Interviewer: The target is the copper chaperone CopZ from Burkholderiales, or possibly one domain of it: MKHVFTVTGMSCGHCVRAVTQAIRALDPQATVQVDLDAQRVEVESEQPRPALADAIRDEGYTVVD

The starting binder is a nanobody, numbered sequentially rather than by an antibody scheme: EVQLVESGGGLVQPGGSLRLSCAASGFTFDDYADSWVRQAPGKGLEWVSYINIKRGTINYADSVKGRFTISRDNSKNTLYLQMNSLRAEDTASYYCARLTRGRGRSWVWGQGTLVTVSS

Structure prediction before any mutation:
Amino acid sequence: MKHVFTVTGMSCGHCVRAVTQAIRALDPQATVQVDLDAQRVEVESEQPRPALADAIRDEGYTVVD
Amino acid sequence: EVQLVESGGGLVQPGGSLRLSCAASGFTFDDYADSWVRQAPGKGLEWVSYINIKRGTINYADSVKGRFTISRDNSKNTLYLQMNSLRAEDTASYYCARLTRGRGRSWVWGQGTLVTVSS
């Protein structure tokens, strides 16, 4: 299942790795694409959307939704 | 050892209400999220509700929003799902699940409780 998040606070190049690692800690099989310019994170996972959002928030970013 | 045990399922008429309980034991950390998940006969899993008290997150599937309420009583280490205005399509096995902090983060599942909504 594919989820799209609007994520603010991703201001550095290391943000892609941090978000990807946080999601893969929850689901090692997840596909993660981060677009810093669009403030967008796309996740393909069978994990529930709110758990994925909370994983991103736990890294200190804001998930708008 | 960690354990989740659901109870409160049964047969109910459309429009009725039930409250499901999920008793948790053996968990050593208090930083976790809880969910209710259901599986209708012959169908896949549907994530019904999610709660993370430390984060302040509560979420519901659109199919149950406004009818179901998730809650947790930390003094009893028990998760609840209040189900109101039940419909035939709510017929399913209902499972509670808990996501704990740790390496690899994983859900621990209960054994399920059957809810049948039928005239």

How does it sit?

Designer: Every structure and effect here is computed, not measured, and comes from how a structure prediction model scores the interface. The nanobody's CDR2 lies along a target helix. Its Y50 covers target P50, A51 and D54, and both Y50 and N52 hydrogen-bond to D54. Binder R55 rests against target D54 and R57 and forms a salt bridge with D58, while binder N59 touches target P50.

From CDR3, L99 meets target L26 on another helix, R105 pairs with target D58, and W107 hydrogen-bonds to Q47 in a target loop. Framework W47 leans on that loop's P48.

Interviewer: With this as our template, what do R55K and L99H do together?

Designer: The modelled interaction gets weaker. The candidate has no reliable placement, so its contacts can't be read. Lysine keeps arginine's charge, while histidine puts a polar ring where leucine met target L26, but the two effects can't be separated.

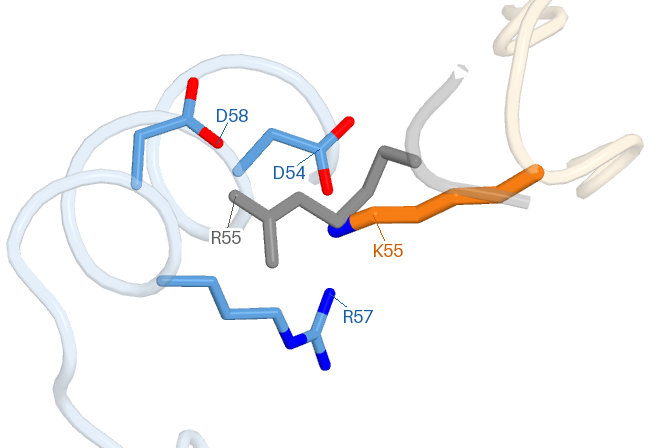
R55K beside target D54, R57 and D58, with the old side chain gray, the new one orange and target residues blue. Throughout, dashed lines are the polar contacts of just the one model drawn; some don't hold up in repeat predictions, and the text doesn't count them.

Interviewer: And L99T alone?

Designer: It scores below the template, with an uncertain pose. Threonine is shorter and more polar than leucine, so it probably makes a poorer partner for the hydrophobic target L26.

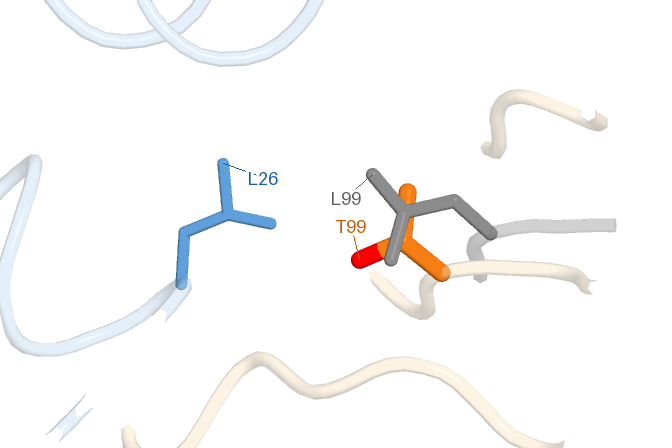
L99T with target L26.

Interviewer: How about R55S with L99I?

Designer: The modelled interaction weakens, and no clear docking emerges. Serine lacks the charge that paired with target D58, and isoleucine, though hydrophobic, branches closer to the backbone than leucine. Either could matter. We keep the starting design.

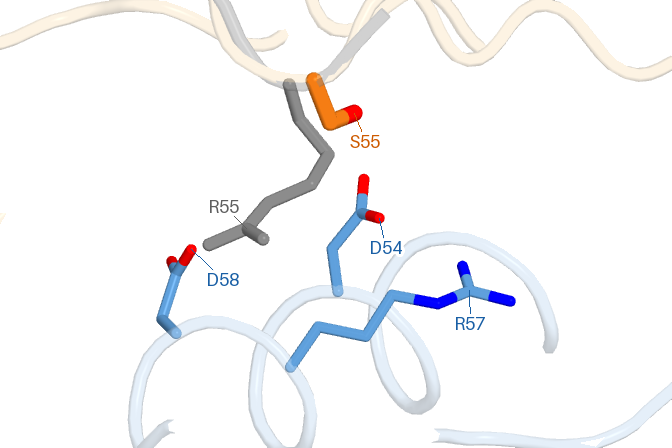
R55S near target D54, R57 and D58.

Interviewer: What happens with R105Y in CDR3?

Designer: The modelled interaction gets much stronger, and this candidate becomes the template. Arginine's salt bridge to target D58 gives way to a tyrosine lying against target A25 and L26. Meanwhile binder Y32, in CDR1, settles against target D54 and D58 and hydrogen-bonds to D58. The likely benefit is that a ring covers a hydrophobic patch while the aspartate finds another partner.

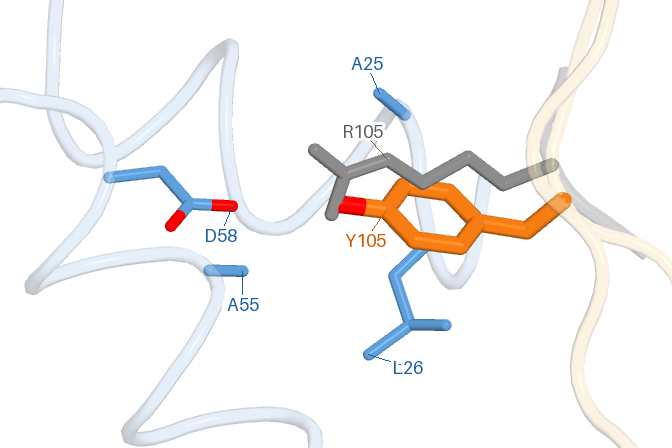
R105Y among target A25, L26, A55 and D58.

Interviewer: Suppose we combine Y32Q and N59Y.

Designer: That scores far below the template. Y32 hydrogen-bonded to target D58 and the backbone of D54, whereas glutamine holds no lasting contact. The new Y59 reaches target P48 as well as P50. Other contacts shift too: binder Y50 and T57 stop packing against target D54, and binder W107 trades target P48 for L26. Losing Y32 is a plausible cause, but the bulkier Y59 could also disturb the fit.

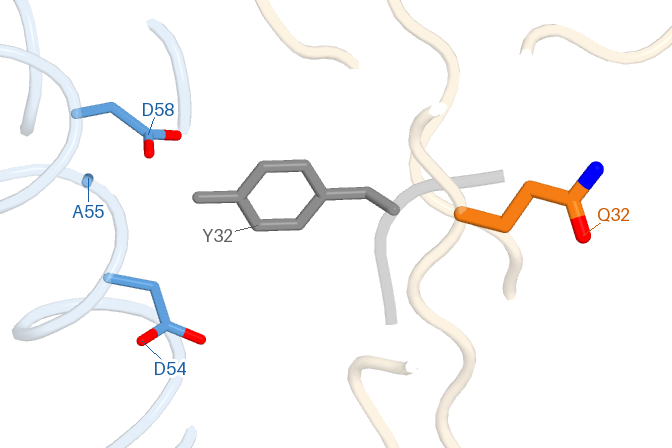
Y32Q with target D54, A55 and D58.

Interviewer: What about T57S in CDR2?

Designer: It scores level with the template, which stays. Threonine rested on target D54 and hydrogen-bonded to it, while serine only grazes it. That contact appears to contribute little.

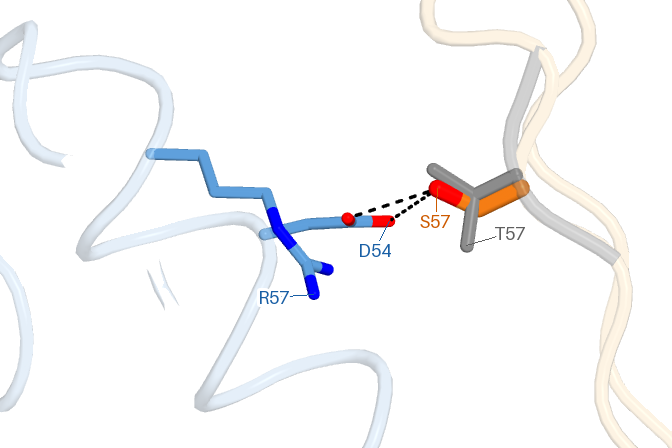
T57S beside target D54 and R57.

Interviewer: And N59Q?

Designer: The modelled interaction is essentially unchanged, so we retain asparagine. Glutamine offers the same amide on a longer arm and still touches target P50.

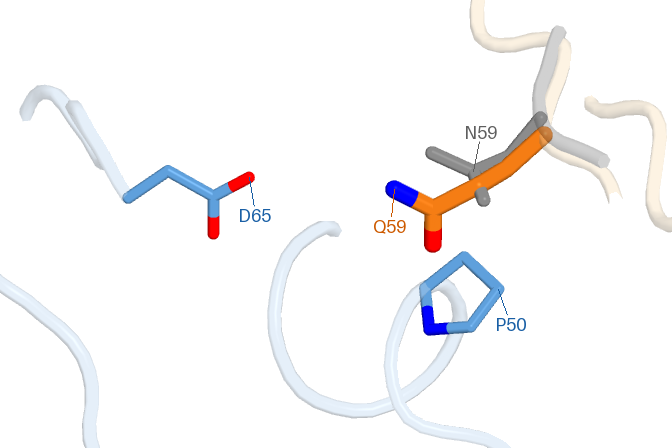
N59Q with target P50 and D65.

Interviewer: How does Y105N fare?

Designer: It falls far below the template, and the nanobody can't be placed with confidence. A small polar amide presumably can't cover target A25 and L26 as the ring does.

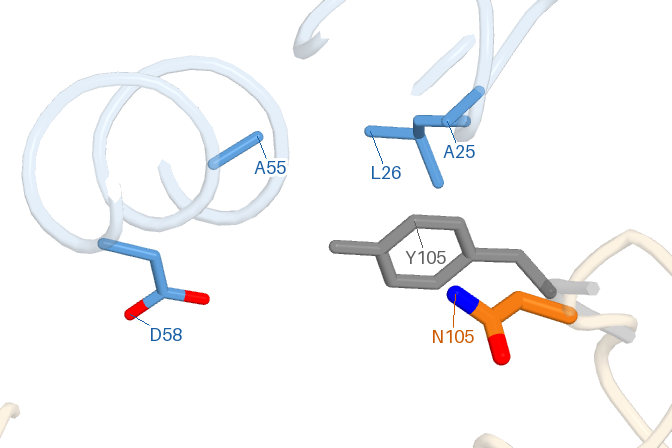
Y105N overlaid on the earlier design's pose, with target A25, L26, A55 and D58.

Interviewer: What does N59L do?

Designer: The modelled interaction gets much weaker, with no dependable pose. Leucine might seem a natural neighbour for target P50, so the old contact doesn't explain this. Since asparagine and glutamine both serve, the site may prefer a polar amide.

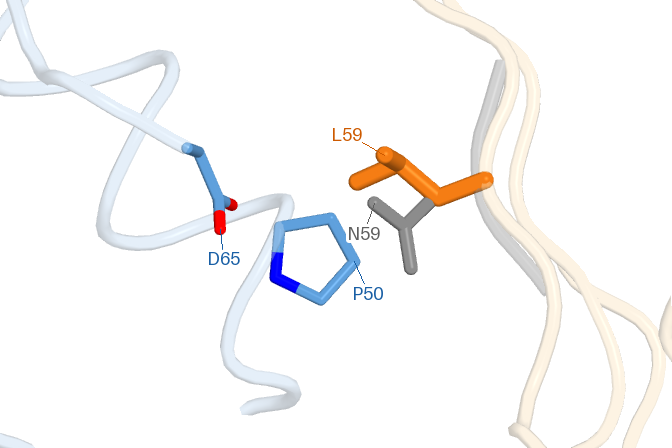
N59L superimposed on the earlier design's pose, near target P50 and D65.

Interviewer: And N52R, also in CDR2?

Designer: This candidate scores below the template. Asparagine's hydrogen bond to target D54 is replaced by salt bridges to both D54 and D58, but binder Y32 loses its packing against them and its hydrogen bond to D58. The long arginine seems to displace a neighbour that was worth more than the new charge pairs.

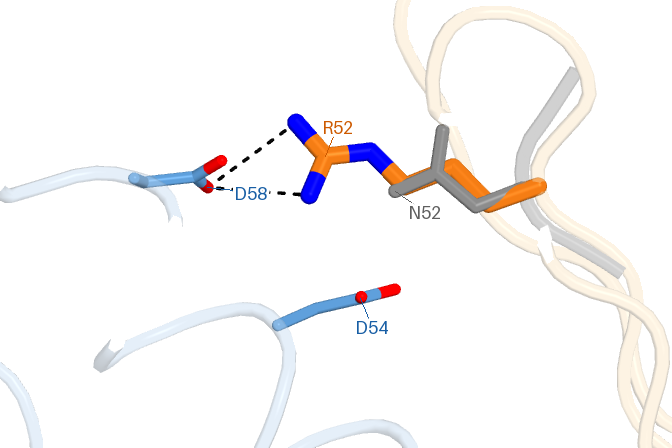
N52R with target D54 and D58.

Interviewer: What comes of Y32E plus R55G?

Designer: A much weaker modelled interaction. Glutamate replaces the tyrosine's contacts with a negative charge close to target D58, which should repel it. Glycine keeps none of arginine's contacts, and binder T57 lets go of target D54. Binder Y105 gains a hydrogen bond to D58, evidently not enough to compensate. Neither substitution is isolated here.

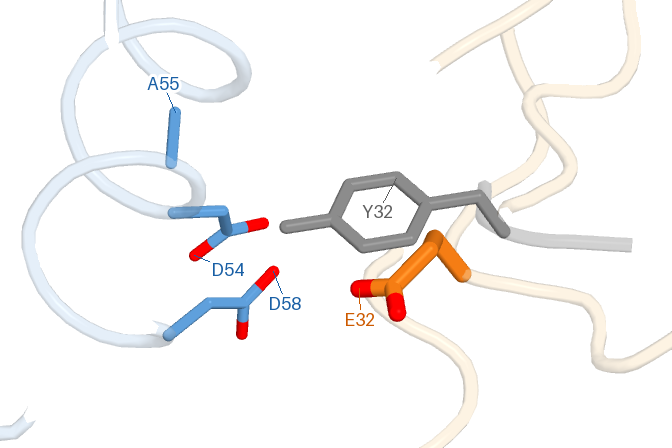
Y32E near target D54, A55 and D58.

Interviewer: What about Y50D?

Designer: It scores far below the template and finds no convincing pose. The tyrosine spanned target P50, A51 and D54. Aspartate would remove that broad surface and bring a like charge toward D54.

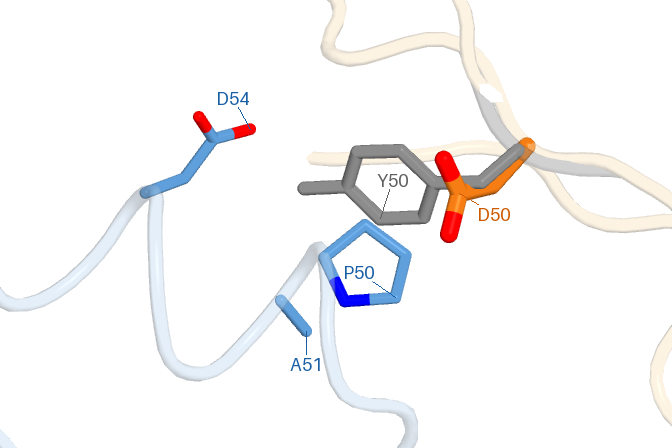
Y50D placed on the earlier design's pose, with target P50, A51 and D54.

Interviewer: And R55D by itself?

Designer: It scores about even with the template, which we keep. Aspartate makes no persistent contact, so the salt bridge to target D58 goes, along with the packing on target D54 and R57. Binder Y50 and T57 also loosen their hold on D54. R55 therefore looks dispensable in this template, which points suspicion toward Y32E in the earlier pair, although glycine could have a cost of its own.

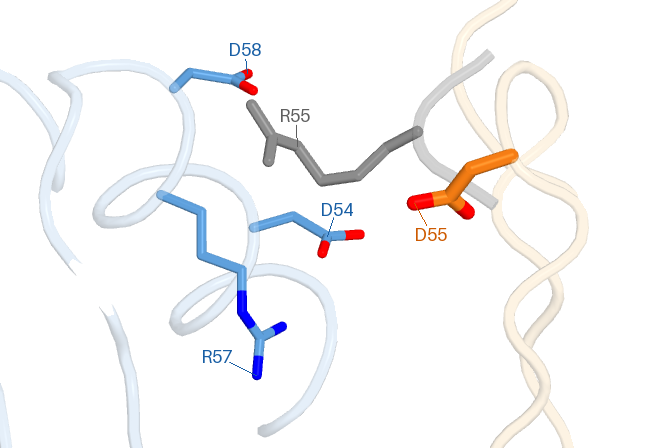
R55D beside target D54, R57 and D58.

Interviewer: What does Y50F change?

Designer: The modelled interaction holds about steady, and the template stays. Phenylalanine loses the hydrogen bond to target D54 but still covers target P50 and A51, and now P48. Binder W47 gains a hydrogen bond to the backbone of target E46, binder R55 swaps packing on D54 for a salt bridge, and binder T57 loses D54. The ring seems to matter more than its hydroxyl.

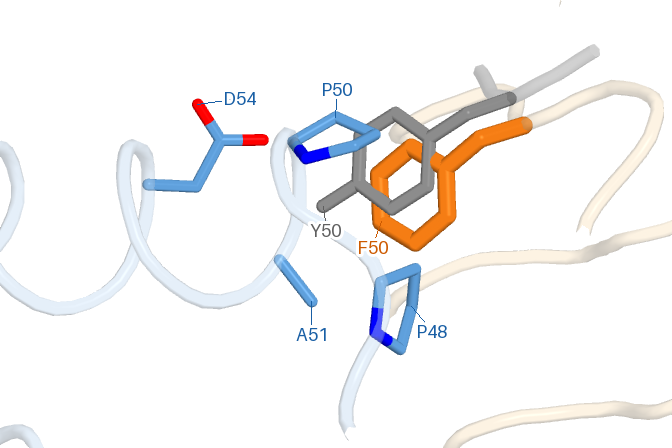
Y50F among target P48, P50, A51 and D54.

Interviewer: And Y50F together with L99I?

Designer: That pair scores far below the template, leaving the pose unresolved. Because Y50F alone makes little difference, L99I is implicated, either by itself or in combination. The contact with target L26 may depend on leucine's shape as well as its hydrophobicity.

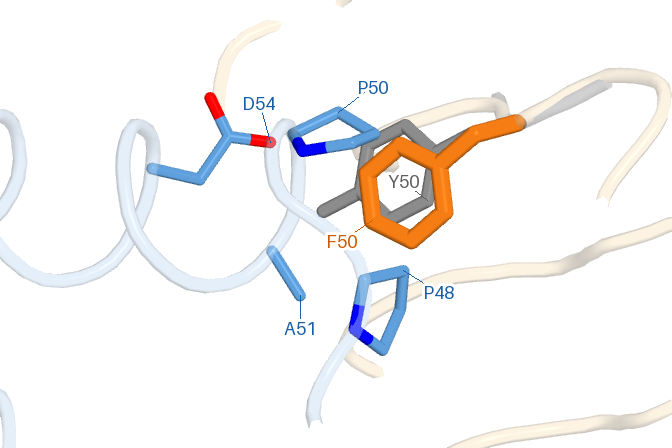
Y50F, with the variant overlaid on the earlier design's pose, near target P48, P50, A51 and D54.

Interviewer: What about T100L and S106R in CDR3?

Designer: The candidate scores above the template and replaces it, carrying both substitutions forward with R105Y. Neither position holds a consistent target contact before or after, so contacts don't explain the gain. An effect on the loop's shape or charge is possible, and neither substitution can take the credit alone.

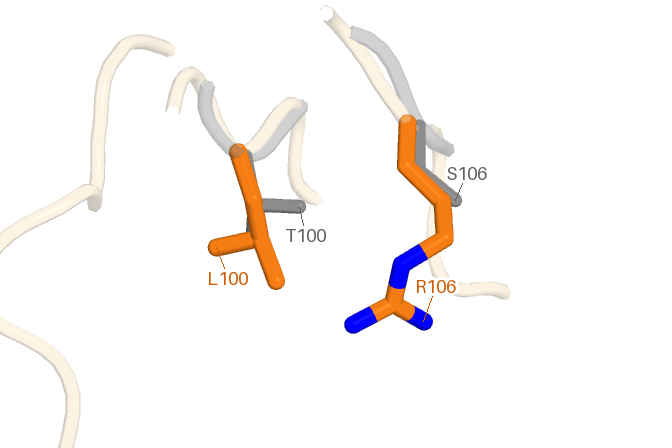
T100L and S106R, with no target residue close enough to be drawn.

Interviewer: How does Y50R do?

Designer: The modelled interaction becomes much weaker, with no trustworthy placement. Arginine could in principle pair with target D54, but it probably can't replace a ring lying over target P50 and A51. Both charges tried at this position fare badly.

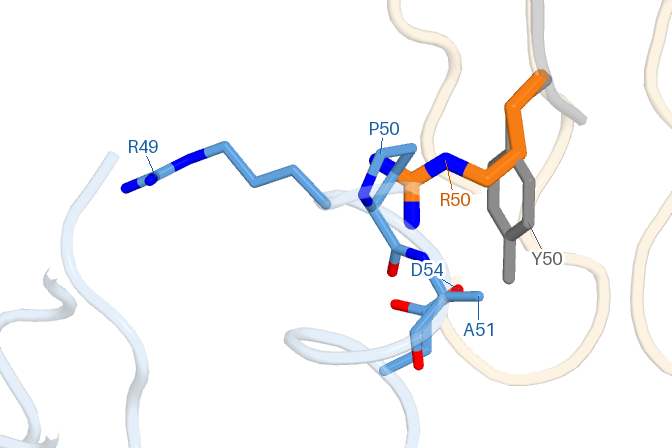
Y50R superimposed on the earlier design's pose, with target R49, P50, A51 and D54.

Interviewer: And Y105D?

Designer: It lands far below the template, and its docking is uncertain. Like asparagine, aspartate is small and polar, an unlikely partner for target A25 and L26. Its charge may also be unwelcome near target D58.

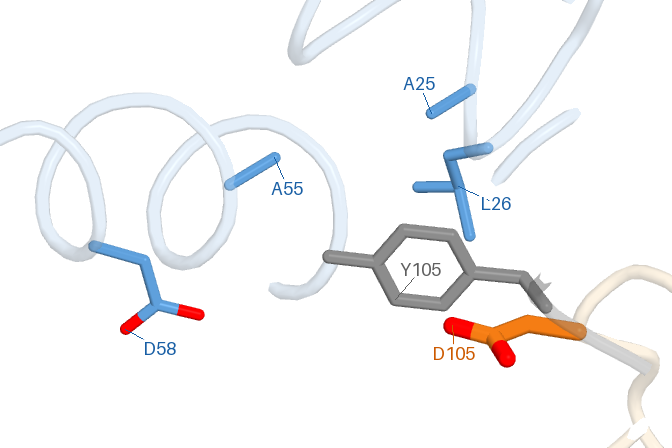
Y105D with target A25, L26, A55 and D58.

Interviewer: Which design comes out best overall?

Designer: The one carrying T100L, R105Y and S106R: EVQLVESGGGLVQPGGSLRLSCAASGFTFDDYADSWVRQAPGKGLEWVSYINIKRGTINYADSVKGRFTISRDNSKNTLYLQMNSLRAEDTASYYCARLLRGRGYRWVWGQGTLVTVSS

It scores far above the start, though its predicted interface is only moderately confident and real binding is unknown. In this model, binder R101 also forms a salt bridge with target D58.

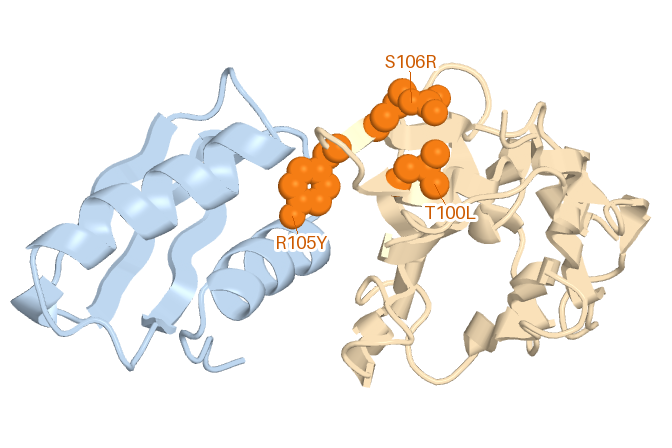
The final complex, with the target pale blue, the binder pale orange and the side chains that differ from the start as orange spheres.

Interviewer: So what does this target want from a binder?

Designer: The predictions favor covering its nonpolar patches with well-fitted side chains: tyrosine at binder position 105 over target A25 and L26, leucine at 99 beside L26, and tyrosine or phenylalanine at 50 over target P50 and A51. Around target D54 and D58, they favor keeping binder N52 and probably Y32, which was only changed in pairs. Binder position 59 does best with an amide, and L100 with R106 helps for reasons that remain unclear. Binder positions 55 and 57 show some tolerance.

They disfavor small polar residues at 105, either charge at 50, leucine at 59, threonine or apparently isoleucine at 99, and probably an acid at 32. Extra salt bridges to the target's aspartates bring no predicted gain when they cost a neighbouring ring its contacts, as with arginine at 52.